# Fitting a nanobody to the strands and loop of a YlzJ-like protein

The surface that this nanobody covers on its target, a bacterial YlzJ-like protein, comprises a set of β-strands, an adjoining loop and part of a helix. All structures and changes in binding described here come from computation, not measurement.

Target sequence: MSKPWRICISSPPDREKLVAEIFYGDHQWAEINQEGSVLQIEIYPRMDGQPWRIPYEQVIHVLEEAKKQLVD

Starting nanobody: QVQLAETGGGLVQPGGARTLSCAASESNFRSYIIGWYRQAPGKPRELVAEINSDGDTNYGDSLKGRFTISRDNAANTVNLQMNNLAPEDTALYYCNAVKLLEFYGLMYWGQGTQVTVSS

Predicted structure:
């Protein structure tokens, strides 16, 4: 994928249910998982300690698309 | 649906080297992005390396150039060469495979192989 976003539907070994893994560029930004009673998001820090700087509307869109792929 | 098998784990001395191998059950394994991740107890999974079908590679930021991923077309495997191992490299190492679709990927995981670096 040459776009800044990649969504992967994933069955990682430390999860009971499928997750949506969300990458911005080559680095994972977040995971949406179903391990609790509601959908949860884990947002990961950048390895360089700097804040994520992501256009607001792209975040909204990617979260909606990731949820759609995960639960629909 | 895709079954992955990791091999090559075990006990290693500090400063030592180890090669991990990943193989899949599917005949089109070469078309997938293959990655190595690791997870130490109580820590999140972290990317170690990945290689796409074109041979382009990407590495986790913390590895200091000590690890090399490669695709062996003759053996139909993806290998992770790990050099100069230290105790902080102790972890369960997982292979995964990504099948890219038009708008998202499907990611499959192996069972993992343990690498333990002794003191």
């Amino acid at each position: 994928m040459s776009k800044p976003w990649r969504i992967c539907i994933s069955s990682p070994p430390d999860r009971e249910k499928l997750v949506a893994e969300i990458f911005y560029g080559d680095h994972q930004w977040a995971e949406i998982n179903q391990e609790g009673s509601v959908l949860q998001i884990e947002i990961y820090p950048r390895m360089d300690g700097q804040p994520w700087r992501i256009p607001y509307e792209q975040v909204i869109h990617v979260l909606e698309e990731a949820k759609k792929q995960l639960v629909d | 649906q895709v079954q992955l098998a990791e091999t090559g784990g075990g006990l290693v001395q500090p400063g030592g080297a180890r090669t991990l191998s990943c193989a899949a059950s599917e005949s089109n394994f070469r078309s997938y992005i293959i990655g190595w991740y690791r997870q130490a107890p109580g820590k999140p999974r972290e990317l170690v390396a990945e290689i796409n079908s074109d041979g382009d590679t990407n590495y986790g930021d913390s590895l200091k150039g000590r690890f090399t991923i490669s695709r062996d077309n003759a053996a139909n495997t993806v290998n992770l060469q790990m050099n100069n191992l230290a105790p902080e490299d102790t972890a369960l190492y997982y292979c995964n495979a990504v099948k890219l679709l038009e708008f998202y990927g499907l990611m499959y995981w192996g069972q993992g192989t343990q690498v333990t670096v002794s003191s």

Residues are numbered sequentially along each chain, not by an antibody scheme. In the starting model, the binder's CDR3 loop pairs its backbone with target I7 and I9, while framework residues cover the target's S11–D14 loop. Each design makes substitutions in the parent sequence, meaning the best one so far, and is compared with it.

## CDR3 along the target strand

The first design makes L106W, replacing a binder leucine that only grazes target I9. When it is introduced, predicted binding is weakened. The model cannot place the variant reliably, perhaps because this arrangement of CDR3 accommodates an indole poorly.

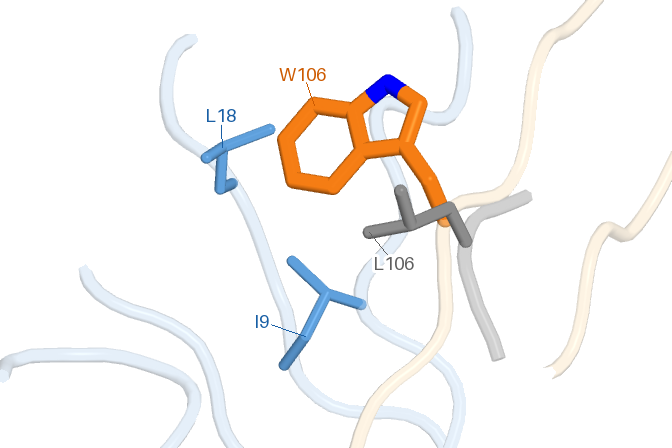
L106W, overlaid on the parent pose near target I9 and L18, with the old side chain gray, the new one orange and target residues blue. Each close-up shows one of several predicted models, with close polar atoms joined by dashes; the description keeps to bonds found in a majority of the models.

Next come N58D, V98R and G105N together. Binder N58 rests on target D26, V98 brushes C8, and G105 forms backbone hydrogen bonds with I7 and I9. The combination appears detrimental to modelled binding. No dependable pose emerges, and although an aspartate beside D26 could be repelled, no single substitution can be blamed.

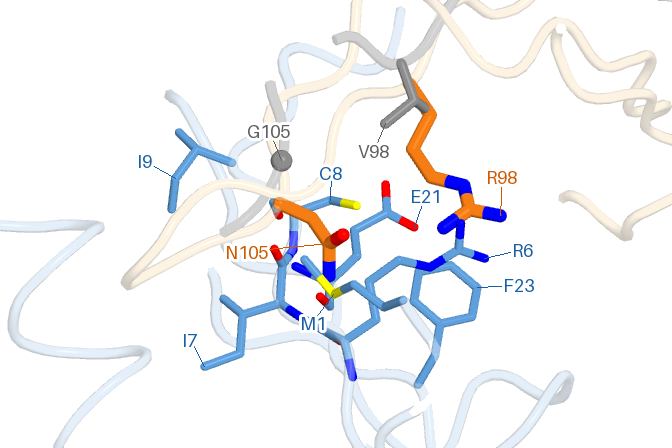
G105N and V98R, overlaid on the parent pose near target R6, I7, C8 and I9.

G105K alone changes that same backbone-bonded glycine. Introduced into the parent sequence, it produces a large predicted loss in binding. The pose becomes uncertain, suggesting that a long, charged side chain interferes with the close approach of the two backbones.

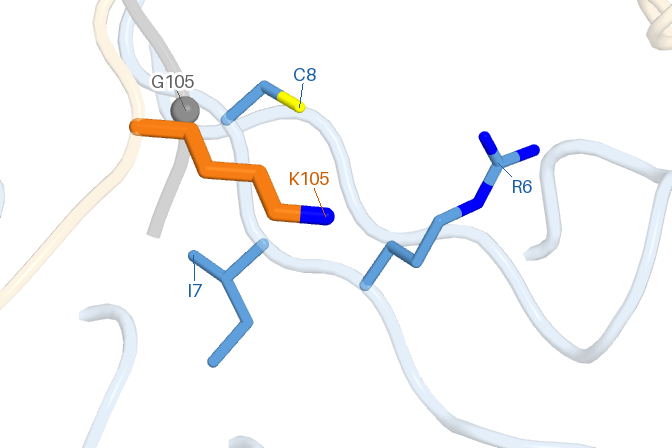
G105K beside target R6, I7 and C8.

Another design combines E50R, L100V and G105A. Binder E50 forms a salt bridge with target R6, L100 lightly contacts R6, and G105 pairs with the strand. This binder is predicted to be comparable to the parent sequence, which is retained. It docks differently, however: R50 has no stable partner, V100 meets target K3, and A105 bonds to the backbone of W5 and I7. The result therefore does not show that alanine fits the original pairing.

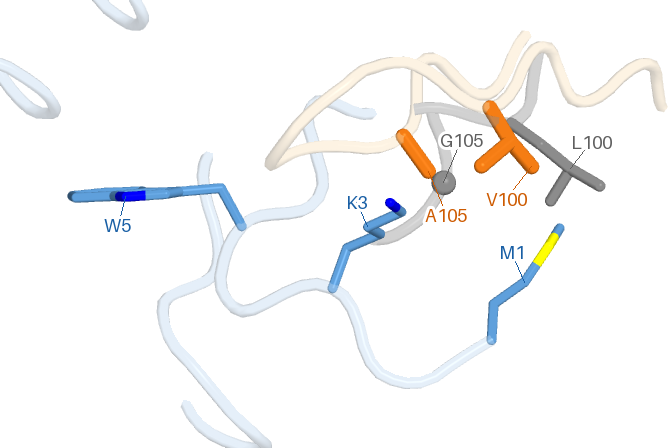
G105A and L100V near target M1, K3 and W5, with the old binder overlaid on the new pose.

L100R alone alters the leucine at the edge of target R6. When it is introduced, computed binding is weakened. Docking is unresolved, and repulsion between the two arginines is a plausible cause.

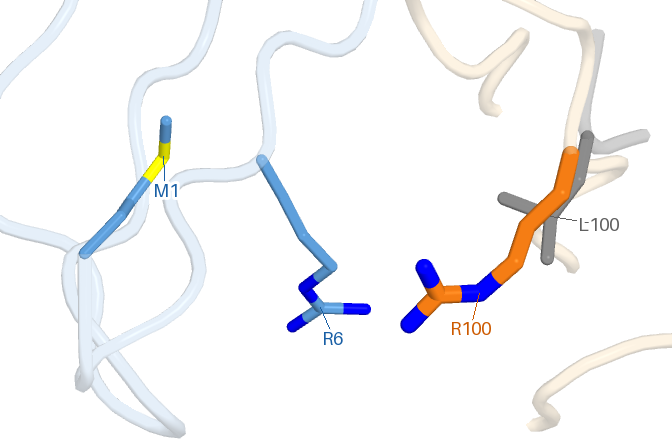
L100R near target M1 and R6.

L100K, L101E and F103I follow as a group. Binder L100 and F103 make slight contact with target R6 and M1, respectively, while L101 has no steady partner. The group appears detrimental to predicted binding and yields no trustworthy pose. Lysine again puts positive charge near R6, but its effect cannot be separated from the others.

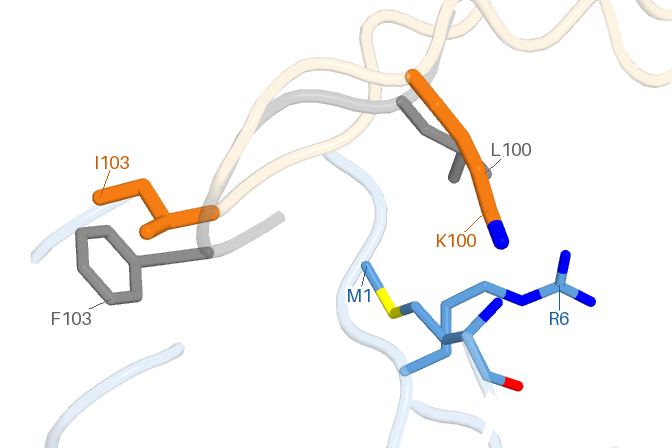
F103I and L100K, overlaid on the parent pose near target M1 and R6.

## Between the strand and the helix

The next design makes E50D, N58S and Y104F. Binder E50 pairs with target R6, N58 lies against D26, and Y104 contacts I7, I9 and the helix residue Q69. Together they produce a large loss in predicted binding. Each is chemically conservative, and with no settled pose the contacts cannot explain the loss.

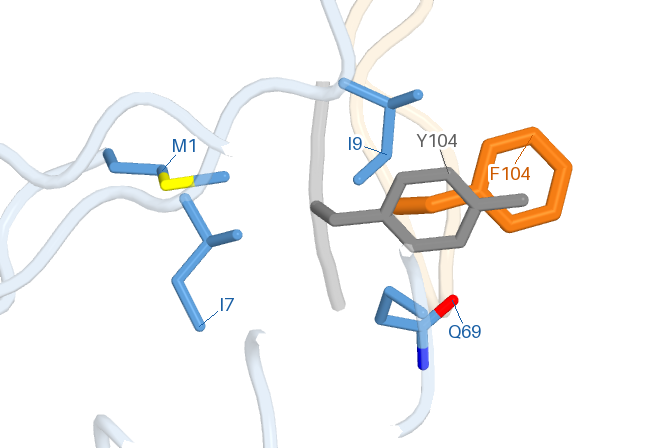
Y104F, overlaid on the parent pose near target I7, I9 and Q69.

L106V shortens the leucine that skims target I9. This binder is expected to bind more weakly than the parent sequence. Its placement is unclear, but valine branches close to the backbone and may disturb the neighboring strand pairing.

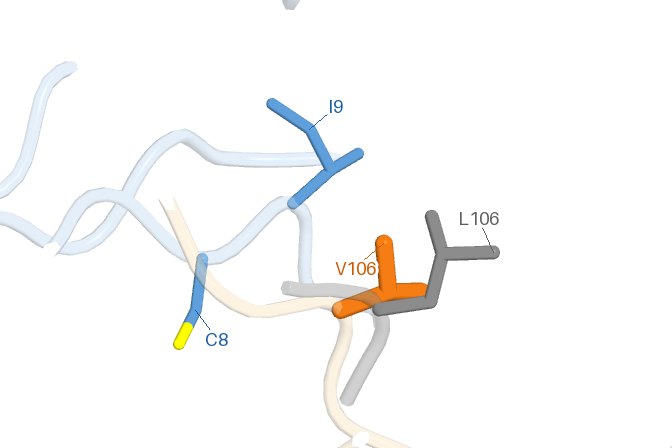
L106V, overlaid on the parent pose near target C8 and I9.

Y104P replaces the tyrosine lying against target I7, I9 and Q69. When it is introduced, modelled binding is weakened, and the docking is indeterminate. Proline restricts the backbone and lacks an amide hydrogen, which may hinder pairing through the adjacent G105.

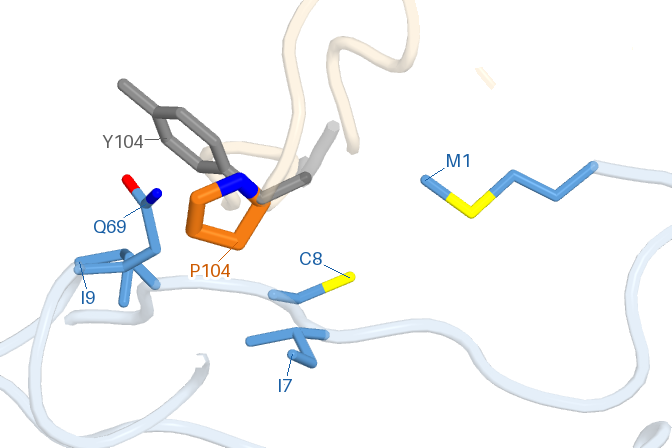
Y104P, overlaid on the parent pose near target I7, I9 and Q69.

V98M, Y104D and G105Y change the binder's light contact with target C8, the tyrosine reaching Q69, and the glycine bonded to I7 and I9. The trio appears strongly detrimental to computed binding. No reliable complex results; bulk at 105 and charge beside the target's isoleucines are both possible causes.

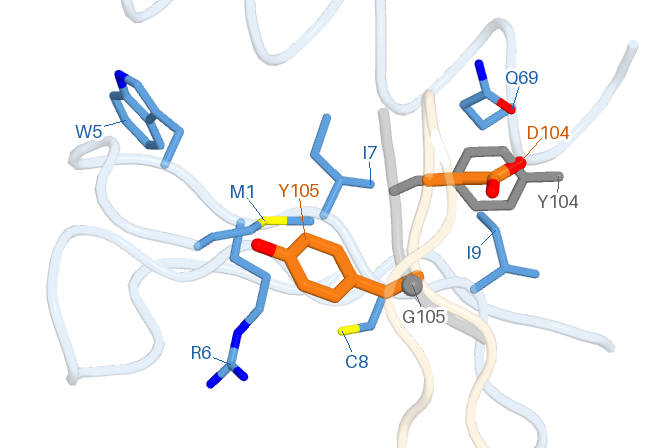
G105Y and Y104D, overlaid on the parent pose near target I7, C8, I9 and Q69.

Y104H puts a smaller ring in place of the tyrosine contacting target I7, I9 and Q69. Introduced into the parent sequence, it produces a large predicted gain and is carried forward. H104 only brushes target R6 and I7, and the pose shifts. Binder V98 and L100 now rest on target F23, and L100 also meets D26. Binder G105 and M107 lose their backbone bonds to I9, and D61 leaves target M47. The benefit probably comes from letting CDR3 settle differently, since histidine itself touches so little.

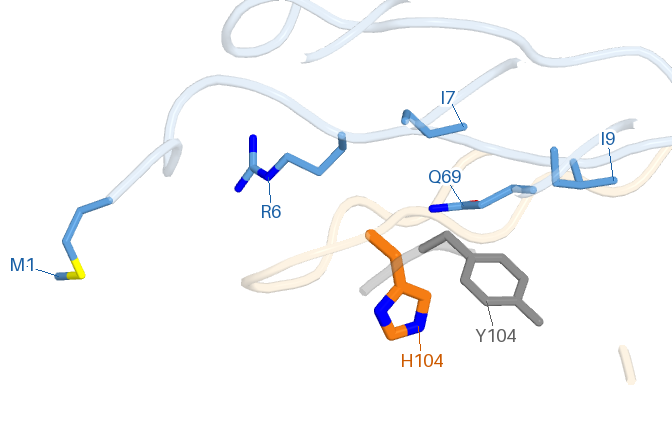
Y104H near target R6, I7, I9 and Q69.

## The face of the sheet

L100W, H104L and M107R are then made together. Binder L100 contacts target R6, F23 and D26, H104 grazes R6 and I7, and M107 covers C8, S10, E21 and F23. This binder is predicted to be stronger and becomes the parent sequence.

W100 spreads over target R6, I7, C8 and F23, while L104 reaches Q69. R107 lies across C8 and S10, bonds to the I9 backbone and forms a salt bridge with E21, which binder R45 gives up. Binder F103 also gains a backbone bond to I7. Broader packing and charge pairing plausibly help, although the credit belongs to the group.

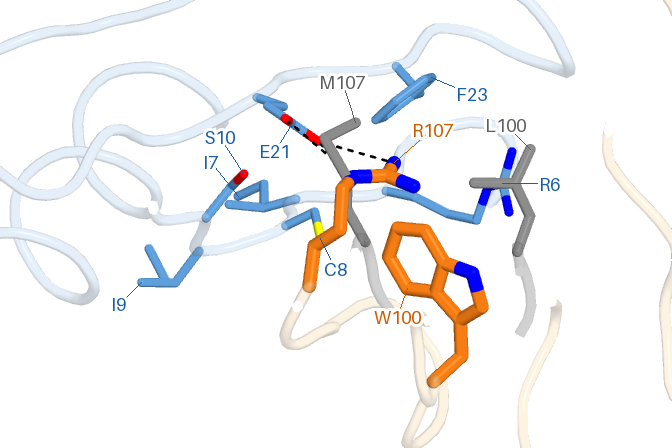
M107R and L100W near target R6, I7, C8, S10, E21 and F23.

R107L replaces the arginine that contacts target C8, I9 and S10 and pairs with E21. When it is introduced, predicted binding is greatly weakened, and the pose is no longer well defined. Leucine cannot form the salt bridge. Since methionine served here earlier, the reach of an unbranched side chain may matter as well.

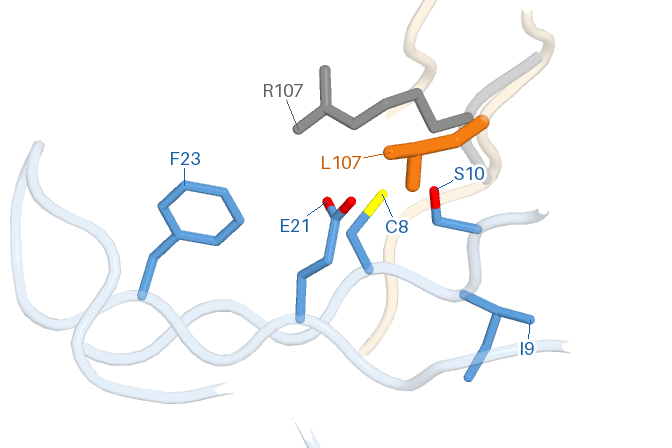
R107L, overlaid on the parent pose near target C8, S10, E21 and F23.

## The strand edge and its periphery

F103I, G105N and L106A come next. Binder F103 contacts target M1, I7 and E65 and bonds to the I7 backbone, G105 pairs with I7 and I9, and L106 rests on I9. The combination appears strongly detrimental to modelled binding. I103 merely brushes Q69, and A106 only skims C8 and I9. N105 still hydrogen-bonds to the backbone of I7 and I9 and touches C8, but binder W100 loses I7 and R107 loses C8. Thinner packing is a likely reason, though no substitution is isolated.

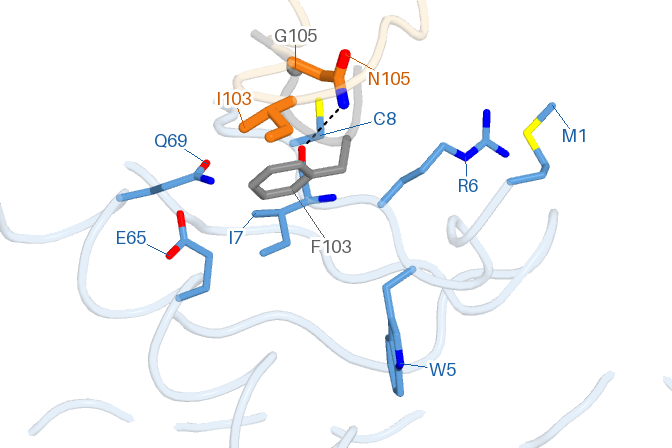
G105N and F103I near target I7, C8, E65 and Q69.

N58T changes a CDR2 residue now in only faint contact with target D26. Introduced into the parent sequence, it produces essentially no net change in predicted binding and is not kept. T58 has no steady partner, suggesting that this position contributes little in this pose.

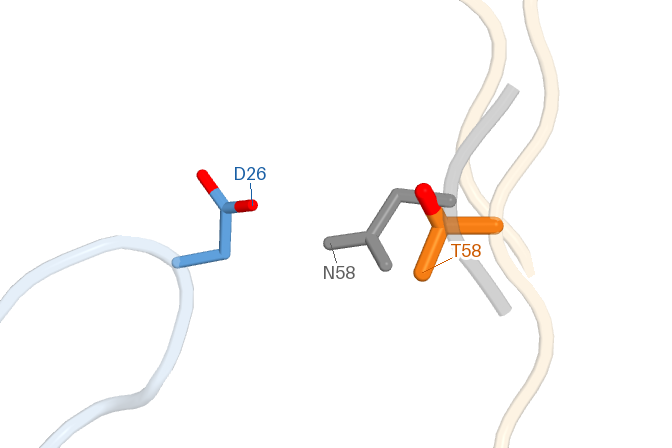
N58T near target D26.

L106W is tested again, with the leucine now resting on target I9. This binder is predicted to be stronger than the parent sequence, and the substitution is kept. W106 only grazes C8 and I9, so its contacts do not explain the gain. The same substitution was unfavorable in the starting nanobody, which shows that its predicted effect depends on the surrounding CDR3.

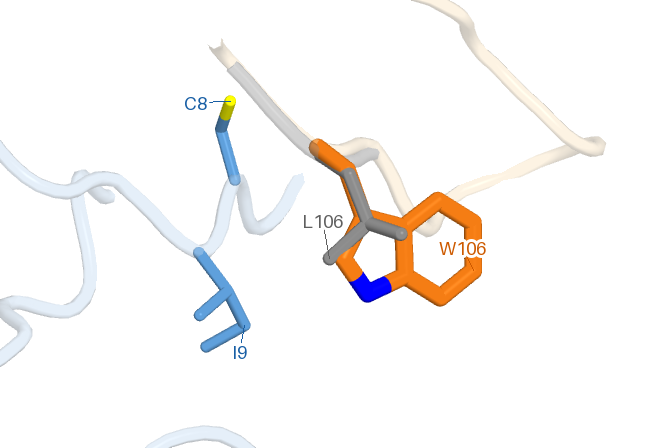
L106W beside target C8 and I9.

## The assembled interface

The best design carries L100W, Y104L (by way of histidine), L106W and M107R. It is predicted to bind far better than the starting nanobody, with a confidently modelled interface.

Final nanobody: QVQLAETGGGLVQPGGARTLSCAASESNFRSYIIGWYRQAPGKPRELVAEINSDGDTNYGDSLKGRFTISRDNAANTVNLQMNNLAPEDTALYYCNAVKWLEFLGWRYWGQGTQVTVSS

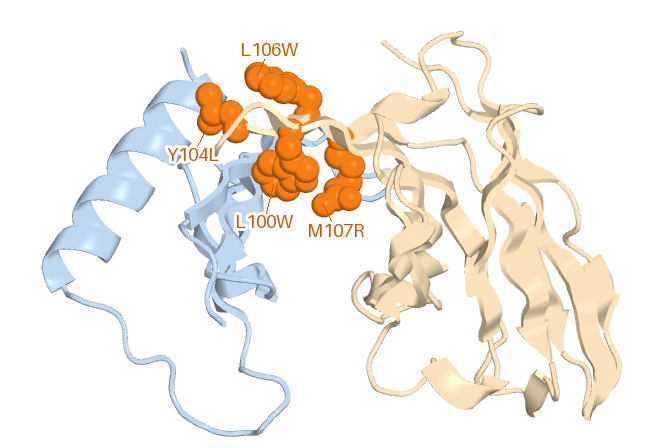
The final complex, with the target pale blue, the binder pale orange and side chains that differ from the start as orange spheres.

The predictions favor a CDR3 that pairs with target I7 and I9 through the backbone of binder F103, G105 and R107. Glycine is the safest choice at 105. Around it, the favored combination has a broad aromatic at 100 over target C8 and F23, phenylalanine at 103 against E65, leucine at 104 against Q69, and arginine at 107 reaching E21. Tryptophan at 106 is favored only in this remodelled loop.

The framework carries the rest, although its roles were not tested by substitution. Binder W109 and Y94 supply aromatic packing on the target loop around P13, Q39 hydrogen-bonds to D14, and R45 pairs with D14 and E31. The predictions discourage arginine at 100 near target R6, proline at 104, lysine and probably other large side chains at 105, and leucine at 107.